Biochemist: The target is a Nudix hydrolase domain-containing protein, possibly just one domain of it: MKQRVAAYAVVVESGRVLLPHWVEGGRSGWTLPGGGIDPGEDPADAAVREVLEETGYHVELDELLGIDSIVVPAALRLDPRDGDLHGLRIVYRAHVVGGELTDEVDGSTDTAAWFDVAEVASLDRVELVDTALRMAGY

The starting design is a 66-residue minibinder: NESEFGWKPQTEEETEDIAKLAKKVEKAREEAGGDVEKFLAAAKKLREEFFKEQSRKRAARRARNQ

Here is the predicted structure of the unmutated complex.
Amino acid sequence: MKQRVAAYAVVVESGRVLLPHWVEGGRSGWTLPGGGIDPGEDPADAAVREVLEETGYHVELDELLGIDSIVVPAALRLDPRDGDLHGLRIVYRAHVVGGELTDEVDGSTDTAAWFDVAEVASLDRVELVDTALRMAGY
Amino acid sequence: NESEFGWKPQTEEETEDIAKLAKKVEKAREEAGGDVEKFLAAAKKLREEFFKEQSRKRAARRARNQ
Repeated sequence: MKQRVAAYAVVVESGRVLLPHWVEGGRSGWTLPGGGIDPGEDPADAAVREVLEETGYHVELDELLGIDSIVVPAALRLDPRDGDLHGLRIVYRAHVVGGELTDEVDGSTDTAAWFDVAEVASLDRVELVDTALRMAGY
Repeated sequence: NESEFGWKPQTEEETEDIAKLAKKVEKAREEAGGDVEKFLAAAKKLREEFFKEQSRKRAARRARNQ
């Protein structure tokens, strides 16, 4: 089973959470800003970079909230011949220090927005959002 | 970037549905007979249909829970 590591950020300001909208492989949903760690890149740097790429905001990390994992069955892989994937997910708390909300170009997310944390339960969202908000105390 | 991490079953039915998809993908691989492009196209279609149906089922559950 192949392993991949990704880093994510929970950005909550004034009771609203920053979520990009993921669209890839015939699937869509609201998710956390984040993604795969580049070769030689620290997880913290990956989280900051991915927030900028997917949302347009510059953030500073406040703390590591937690690490969890998920197994993606081969049938759901973009190429099922690659087998099951064990995804390790590193989640940070972060806050905005600059930039402005901007859609990603040529990536797997098409837009981003702020949602009242109370509204998240009604969104078409990936389970990572629920897990990470719980890590952050919501 | 997150498509390979992005779906986790929430119910026993969803767990069973992923097992059914796995069987359909295996059958598509056998039917492709070593033709990789044919297999990947069939698998992509099966995955797209799966997510569409799961989205419909989750929306229906949300409506009932009101």

Where does it sit?

Structural biologist: Its two helices lie against the target's Pro73 to Arg81 stretch, while its N-terminal loop reaches toward target Arg4, Trp22 and Ile70. Every structure and binding outcome here is computed, not measured. Each variant is compared with the best design so far, the parent.

Biochemist: In helix 2, Val36 touches target Arg81, Phe39 touches target Pro80 and Arg81, and Arg47 hydrogen-bonds to the target's Arg77 backbone. Do glutamate, lysine and tyrosine in their respective places damage the interface?

Structural biologist: Yes, predicted binding suffers badly. No reliable pose emerges, and the three changes can't be separated here.

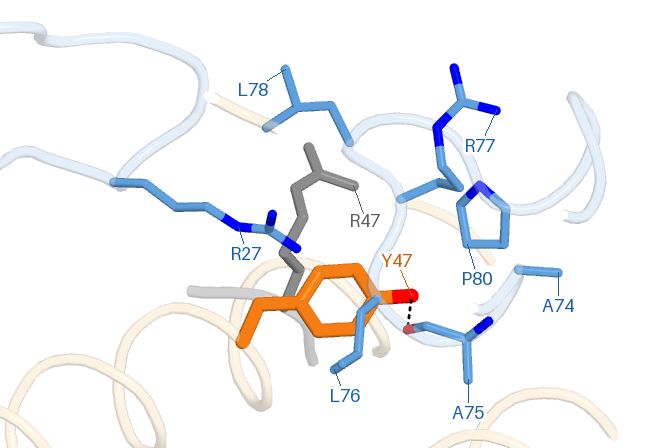
Tyrosine in place of Arg47 near target Leu76, Arg77 and Leu78, with the old side chain gray, the new one orange and target residues blue. Dashes in these pictures mark polar contacts in a single prediction; the text follows the consensus of the predictions, so the two can differ.

Biochemist: In the binder's loop, Glu2 grazes target Tyr8, and Gly6 grazes target Val126. In helix 1, Ile18 touches target Pro73 and Leu76. Would lysine, asparagine and threonine, respectively, hurt?

Structural biologist: No, they're predicted to help, and this becomes the parent. Asn6 meets target Trp22 and Val126 and hydrogen-bonds to target Thr31. Lys2 makes little contact, Thr18 keeps target Leu76, and binder Lys8 gains a salt bridge to target Glu127. Filling space at position 6 may contribute, but no change is isolated.

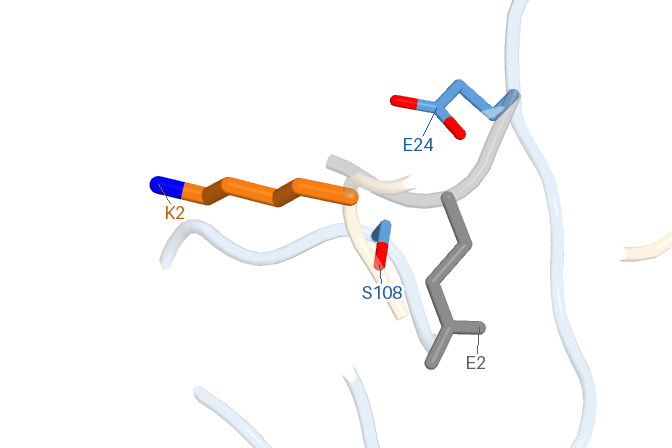
Lysine in place of Glu2 near target Glu24 and Ser108, with the old binder laid onto the new pose.

Biochemist: Besides making that salt bridge, Lys8 in the loop touches target Ile70 and lies near target Arg89. Does isoleucine in its place impair binding?

Structural biologist: No, modelled binding improves, giving a new parent. Ile8 keeps the contact with target Ile70. Elsewhere, Thr18 picks up target Pro73, and Asn6 loses its hydrogen bond. A nonpolar partner for Ile70, with no repulsion from Arg89, probably outweighs the lost salt bridge.

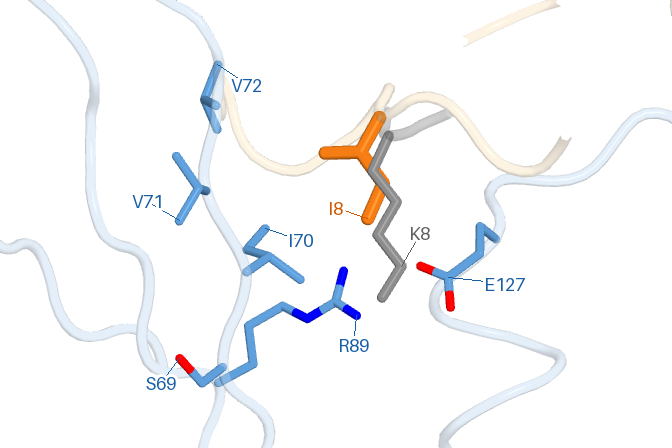
Isoleucine in place of Lys8 near target Ile70, Arg89 and Glu127.

Biochemist: Leu21, in helix 1, rests on target Ala75. True or false: serine in its place boosts affinity.

Structural biologist: False; predicted affinity falls sharply. Ser21 hardly reaches Ala75, and binder Val36 loses target Arg81. A small polar side chain probably can't replace leucine's hydrophobic cover.

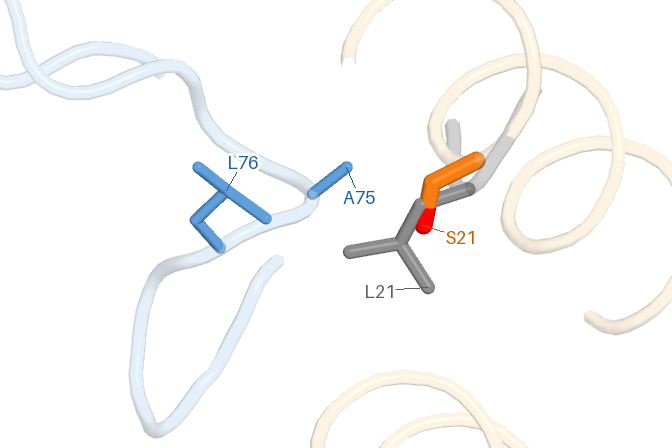
Serine in place of Leu21 near target Ala75 and Leu76.

Biochemist: The loop's Phe5 nestles among target residues including Arg4, Ile70 and Leu85. Does tyrosine there, with isoleucine in place of Leu21 and arginine in place of Phe39, weaken or strengthen the grip?

Structural biologist: It greatly weakens the computed grip, leaving no dependable pose. The added hydroxyl might crowd the pocket, or Arg39 might repel target Arg81, but neither idea is tested alone.

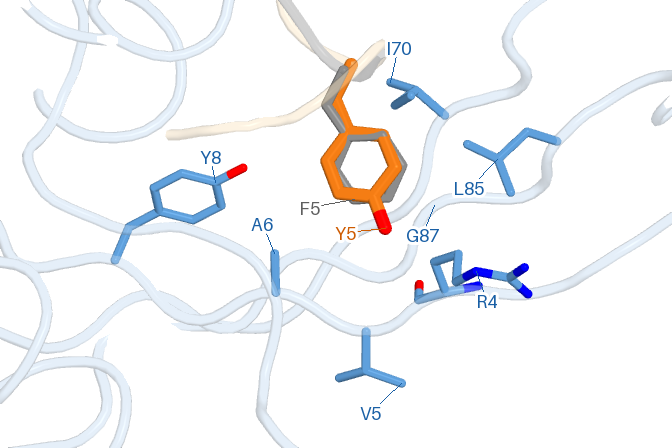
Tyrosine in place of Phe5 near target Arg4, Ala6, Ile70 and Leu85.

Biochemist: The loop's Ser3 only brushes target Trp22, while Asn6 lies against it. Does leucine in place of Ser3, with tryptophan in place of Asn6 and valine in place of Arg47, undermine what the parent does well?

Structural biologist: Yes, severely, in the prediction, and the binder's placement becomes uncertain. Valine can't make arginine's side-chain hydrogen bond, though the bulkier loop could also be responsible.

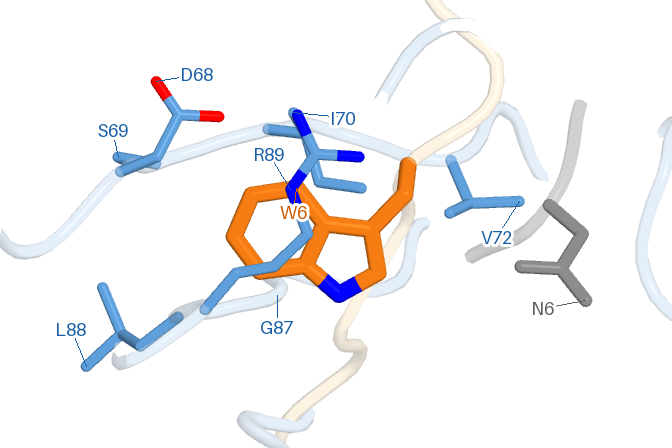
Tryptophan in place of Asn6, laid onto the parent's pose, near target Ile70, Val72 and Arg89.

Biochemist: Lys2 just skims target Arg4, Glu24 and Ser108. Does serine in its place damage the interface?

Structural biologist: No, binding is expected to hold, and the parent stays. Ser2 hydrogen-bonds to the target's Gly36 backbone, perhaps merely replacing a bond to water.

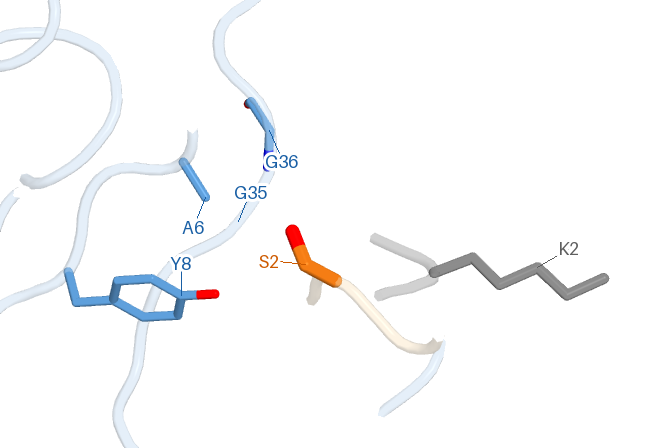
Serine in place of Lys2 near target Gly35 and Gly36, with the old binder laid onto the new pose.

Biochemist: Arg47 lies along target Leu76, Arg77 and Leu78, bonding to the backbone there. Would lysine in its place hurt?

Structural biologist: No real effect is predicted, so the parent keeps arginine. Lys47 touches target Leu76 and hydrogen-bonds to the backbone of target Arg77 and Leu78. Either long, positively charged donor seems to serve.

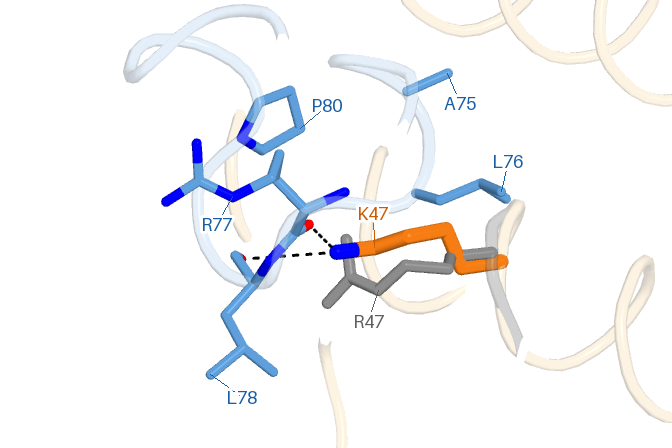
Lysine in place of Arg47 near target Leu76, Arg77 and Leu78.

Biochemist: Does alanine in place of the loosely engaged Lys2 impair binding?

Structural biologist: No, modelled binding is about the same, and the parent stands. Ala2 settles against target Gly35. Lysine's length and charge appear dispensable here.

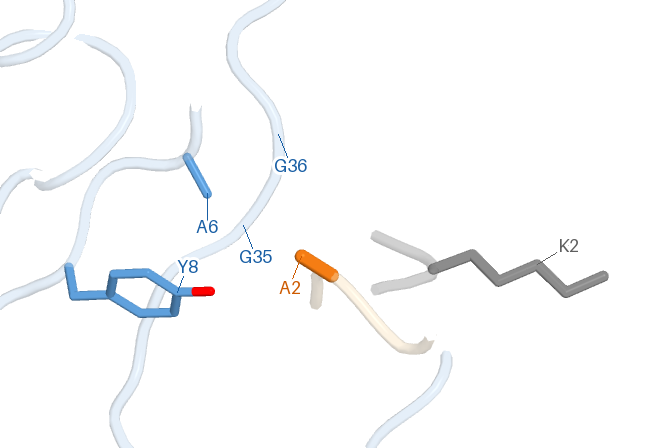
Alanine in place of Lys2 near target Tyr8 and Gly35, with the old binder laid onto the new pose.

Biochemist: Phe51, in helix 2, touches target Arg27 and Leu76. True or false: leucine there, with tyrosine in place of Asn6 and aspartate in place of Phe39, raises affinity.

Structural biologist: False; computed affinity drops steeply. Tyr6 shifts to target Val72 and Leu85, Asp39 loses target Pro80, and Leu51 keeps only target Arg27. Any of these packing disturbances could matter.

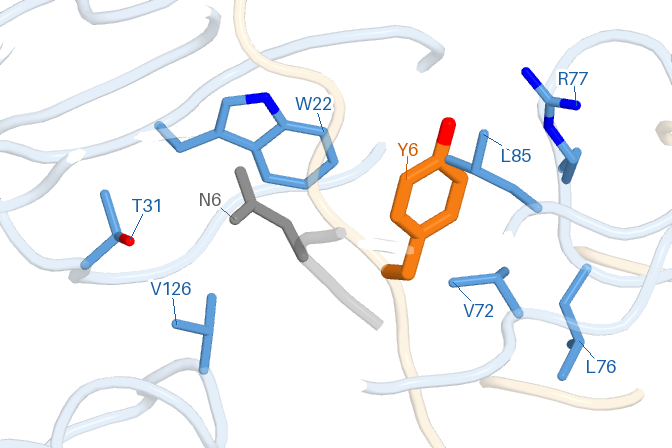
Tyrosine in place of Asn6, with target Trp22, Val72, Leu85 and Val126.

Biochemist: Ala43, in helix 2, sits against target Pro80. Does serine there, with aspartate in place of Phe39 and phenylalanine in place of Arg47, loosen or tighten the grip?

Structural biologist: The predicted grip is far looser, with no convincing pose. Polar groups around Pro80 and the loss of a hydrogen-bond donor at position 47 are both plausible causes.

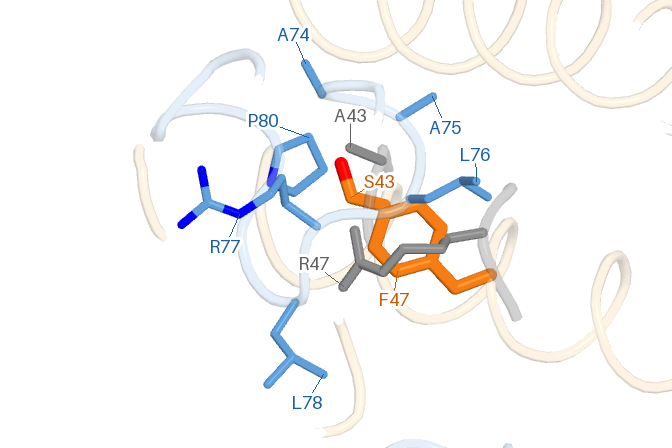
Phenylalanine in place of Arg47 and serine in place of Ala43 near target Arg77, Leu78 and Pro80.

Biochemist: Does leucine in place of Phe51, on its own, undermine the parent?

Structural biologist: Yes, it's predicted to be far worse. Leu51 still touches target Arg27 and Leu76, so its contacts don't explain the drop. The broad aromatic ring may help seat helix 2, since binder Val36 loses target Arg81.

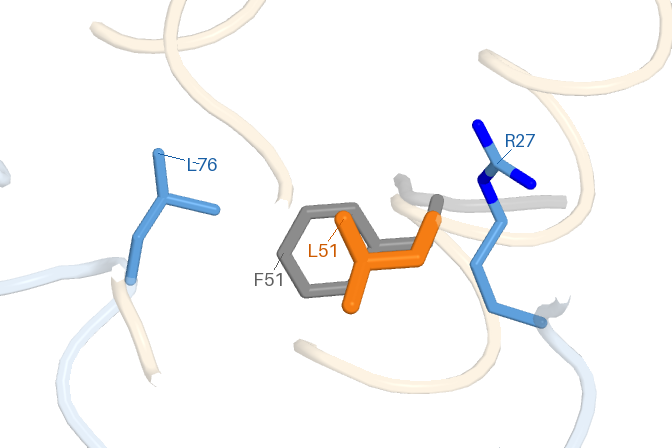
Leucine in place of Phe51 near target Arg27 and Leu76.

Biochemist: Does tyrosine alone in place of the backbone-bonding Arg47 damage the interface?

Structural biologist: Yes, binding is expected to suffer greatly, and no pose is trustworthy. Given that lysine is tolerated, a rigid, neutral ring probably lacks the flexibility or charge this stretch of target backbone favors.

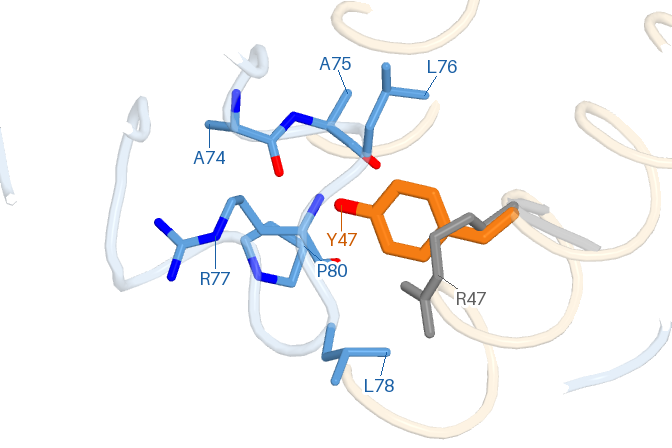
Tyrosine in place of Arg47, laid onto the parent's pose, near target Leu76, Arg77 and Leu78.

Biochemist: Would alanine in place of Leu21, against target Ala75, hurt?

Structural biologist: Yes, it's predicted to hurt a lot. Ala21 scarcely meets Ala75, and helix 2 loses contacts with target Arg77, Asp79 and Arg81, though the loop gains hydrogen bonds. With both alanine and serine faring poorly, lost bulk looks more important than polarity.

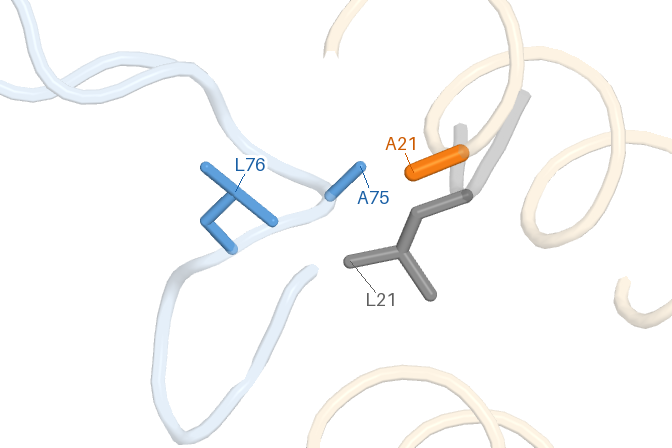
Alanine in place of Leu21 near target Ala75 and Leu76.

Biochemist: Take phenylalanine in place of Asn6, alanine in place of Val36 and glutamate in place of Arg47. The old residues touch target Trp22, Arg81 and Arg77, respectively. Is binding impaired?

Structural biologist: Yes, modelled binding is heavily impaired, without a credible pose. Glutamate can't donate arginine's hydrogen bond, but the other changes may share the blame.

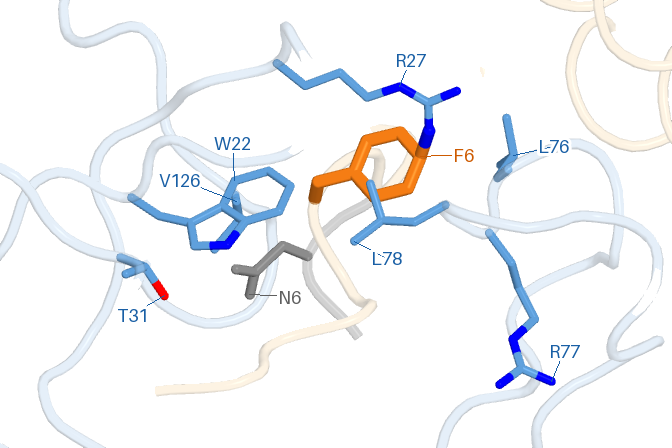
Phenylalanine in place of Asn6 near target Trp22, Thr31 and Val126.

Biochemist: Leu40, in helix 2, touches target Asp79. True or false: tryptophan in its place boosts affinity.

Structural biologist: False; predicted affinity is much lower. Trp40 contacts target Pro80 and Arg81 instead, while binder Val25 loses Pro80 and binder Arg47 loses its packing against target Arg77. The large ring probably displaces its neighbors.

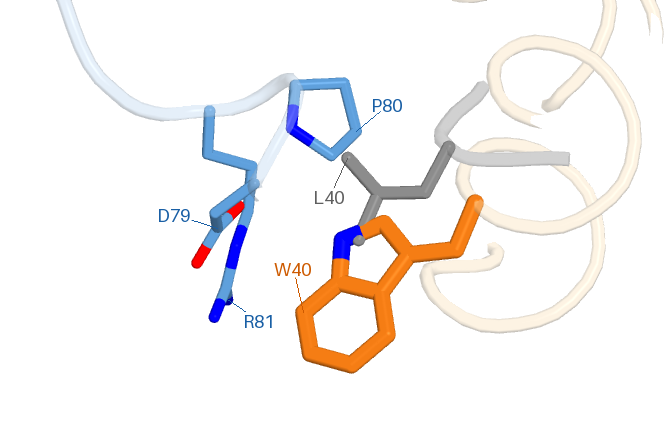
Tryptophan in place of Leu40 near target Asp79, Pro80 and Arg81.

Biochemist: Which design comes out best overall?

Structural biologist: The one carrying Lys2, Asn6, Ile8 and Thr18. It has a confidently modelled interface and is predicted to bind far better than the start: NKSEFNWIPQTEEETEDTAKLAKKVEKAREEAGGDVEKFLAAAKKLREEFFKEQSRKRAARRARNQ

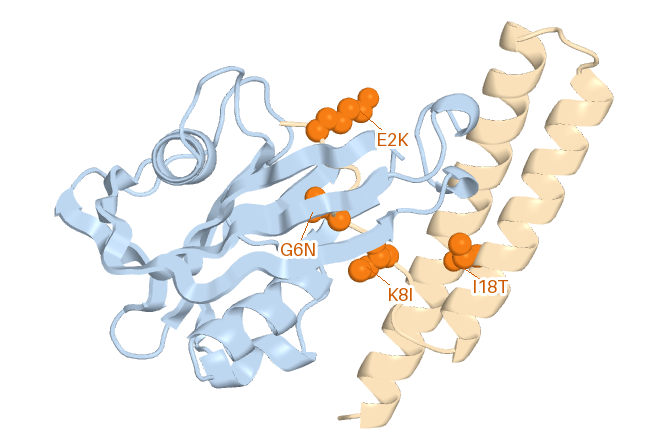
The final complex, with the target pale blue, the binder pale orange and side chains that differ from the start as orange spheres.

Biochemist: So what does this target want from a binder?

Structural biologist: Along the binder's helices, the predictions favor leucine's bulk at 21 against target Ala75, phenylalanine at 51 against target Arg27 and Leu76, and arginine or lysine at 47 to bond with the target's backbone. In the loop, they favor nonpolar isoleucine over lysine at 8, beside target Ile70 and Arg89, while position 2 accepts lysine, serine or alanine.

Binder Phe5 fills a pocket, Asn6 meets target Trp22, and Phe39 and Ala43 cover target Pro80. These look worth keeping, though none is changed alone. The predictions argue against shrinking Leu21, putting leucine in place of Phe51, or introducing tyrosine at 47 or tryptophan at 40.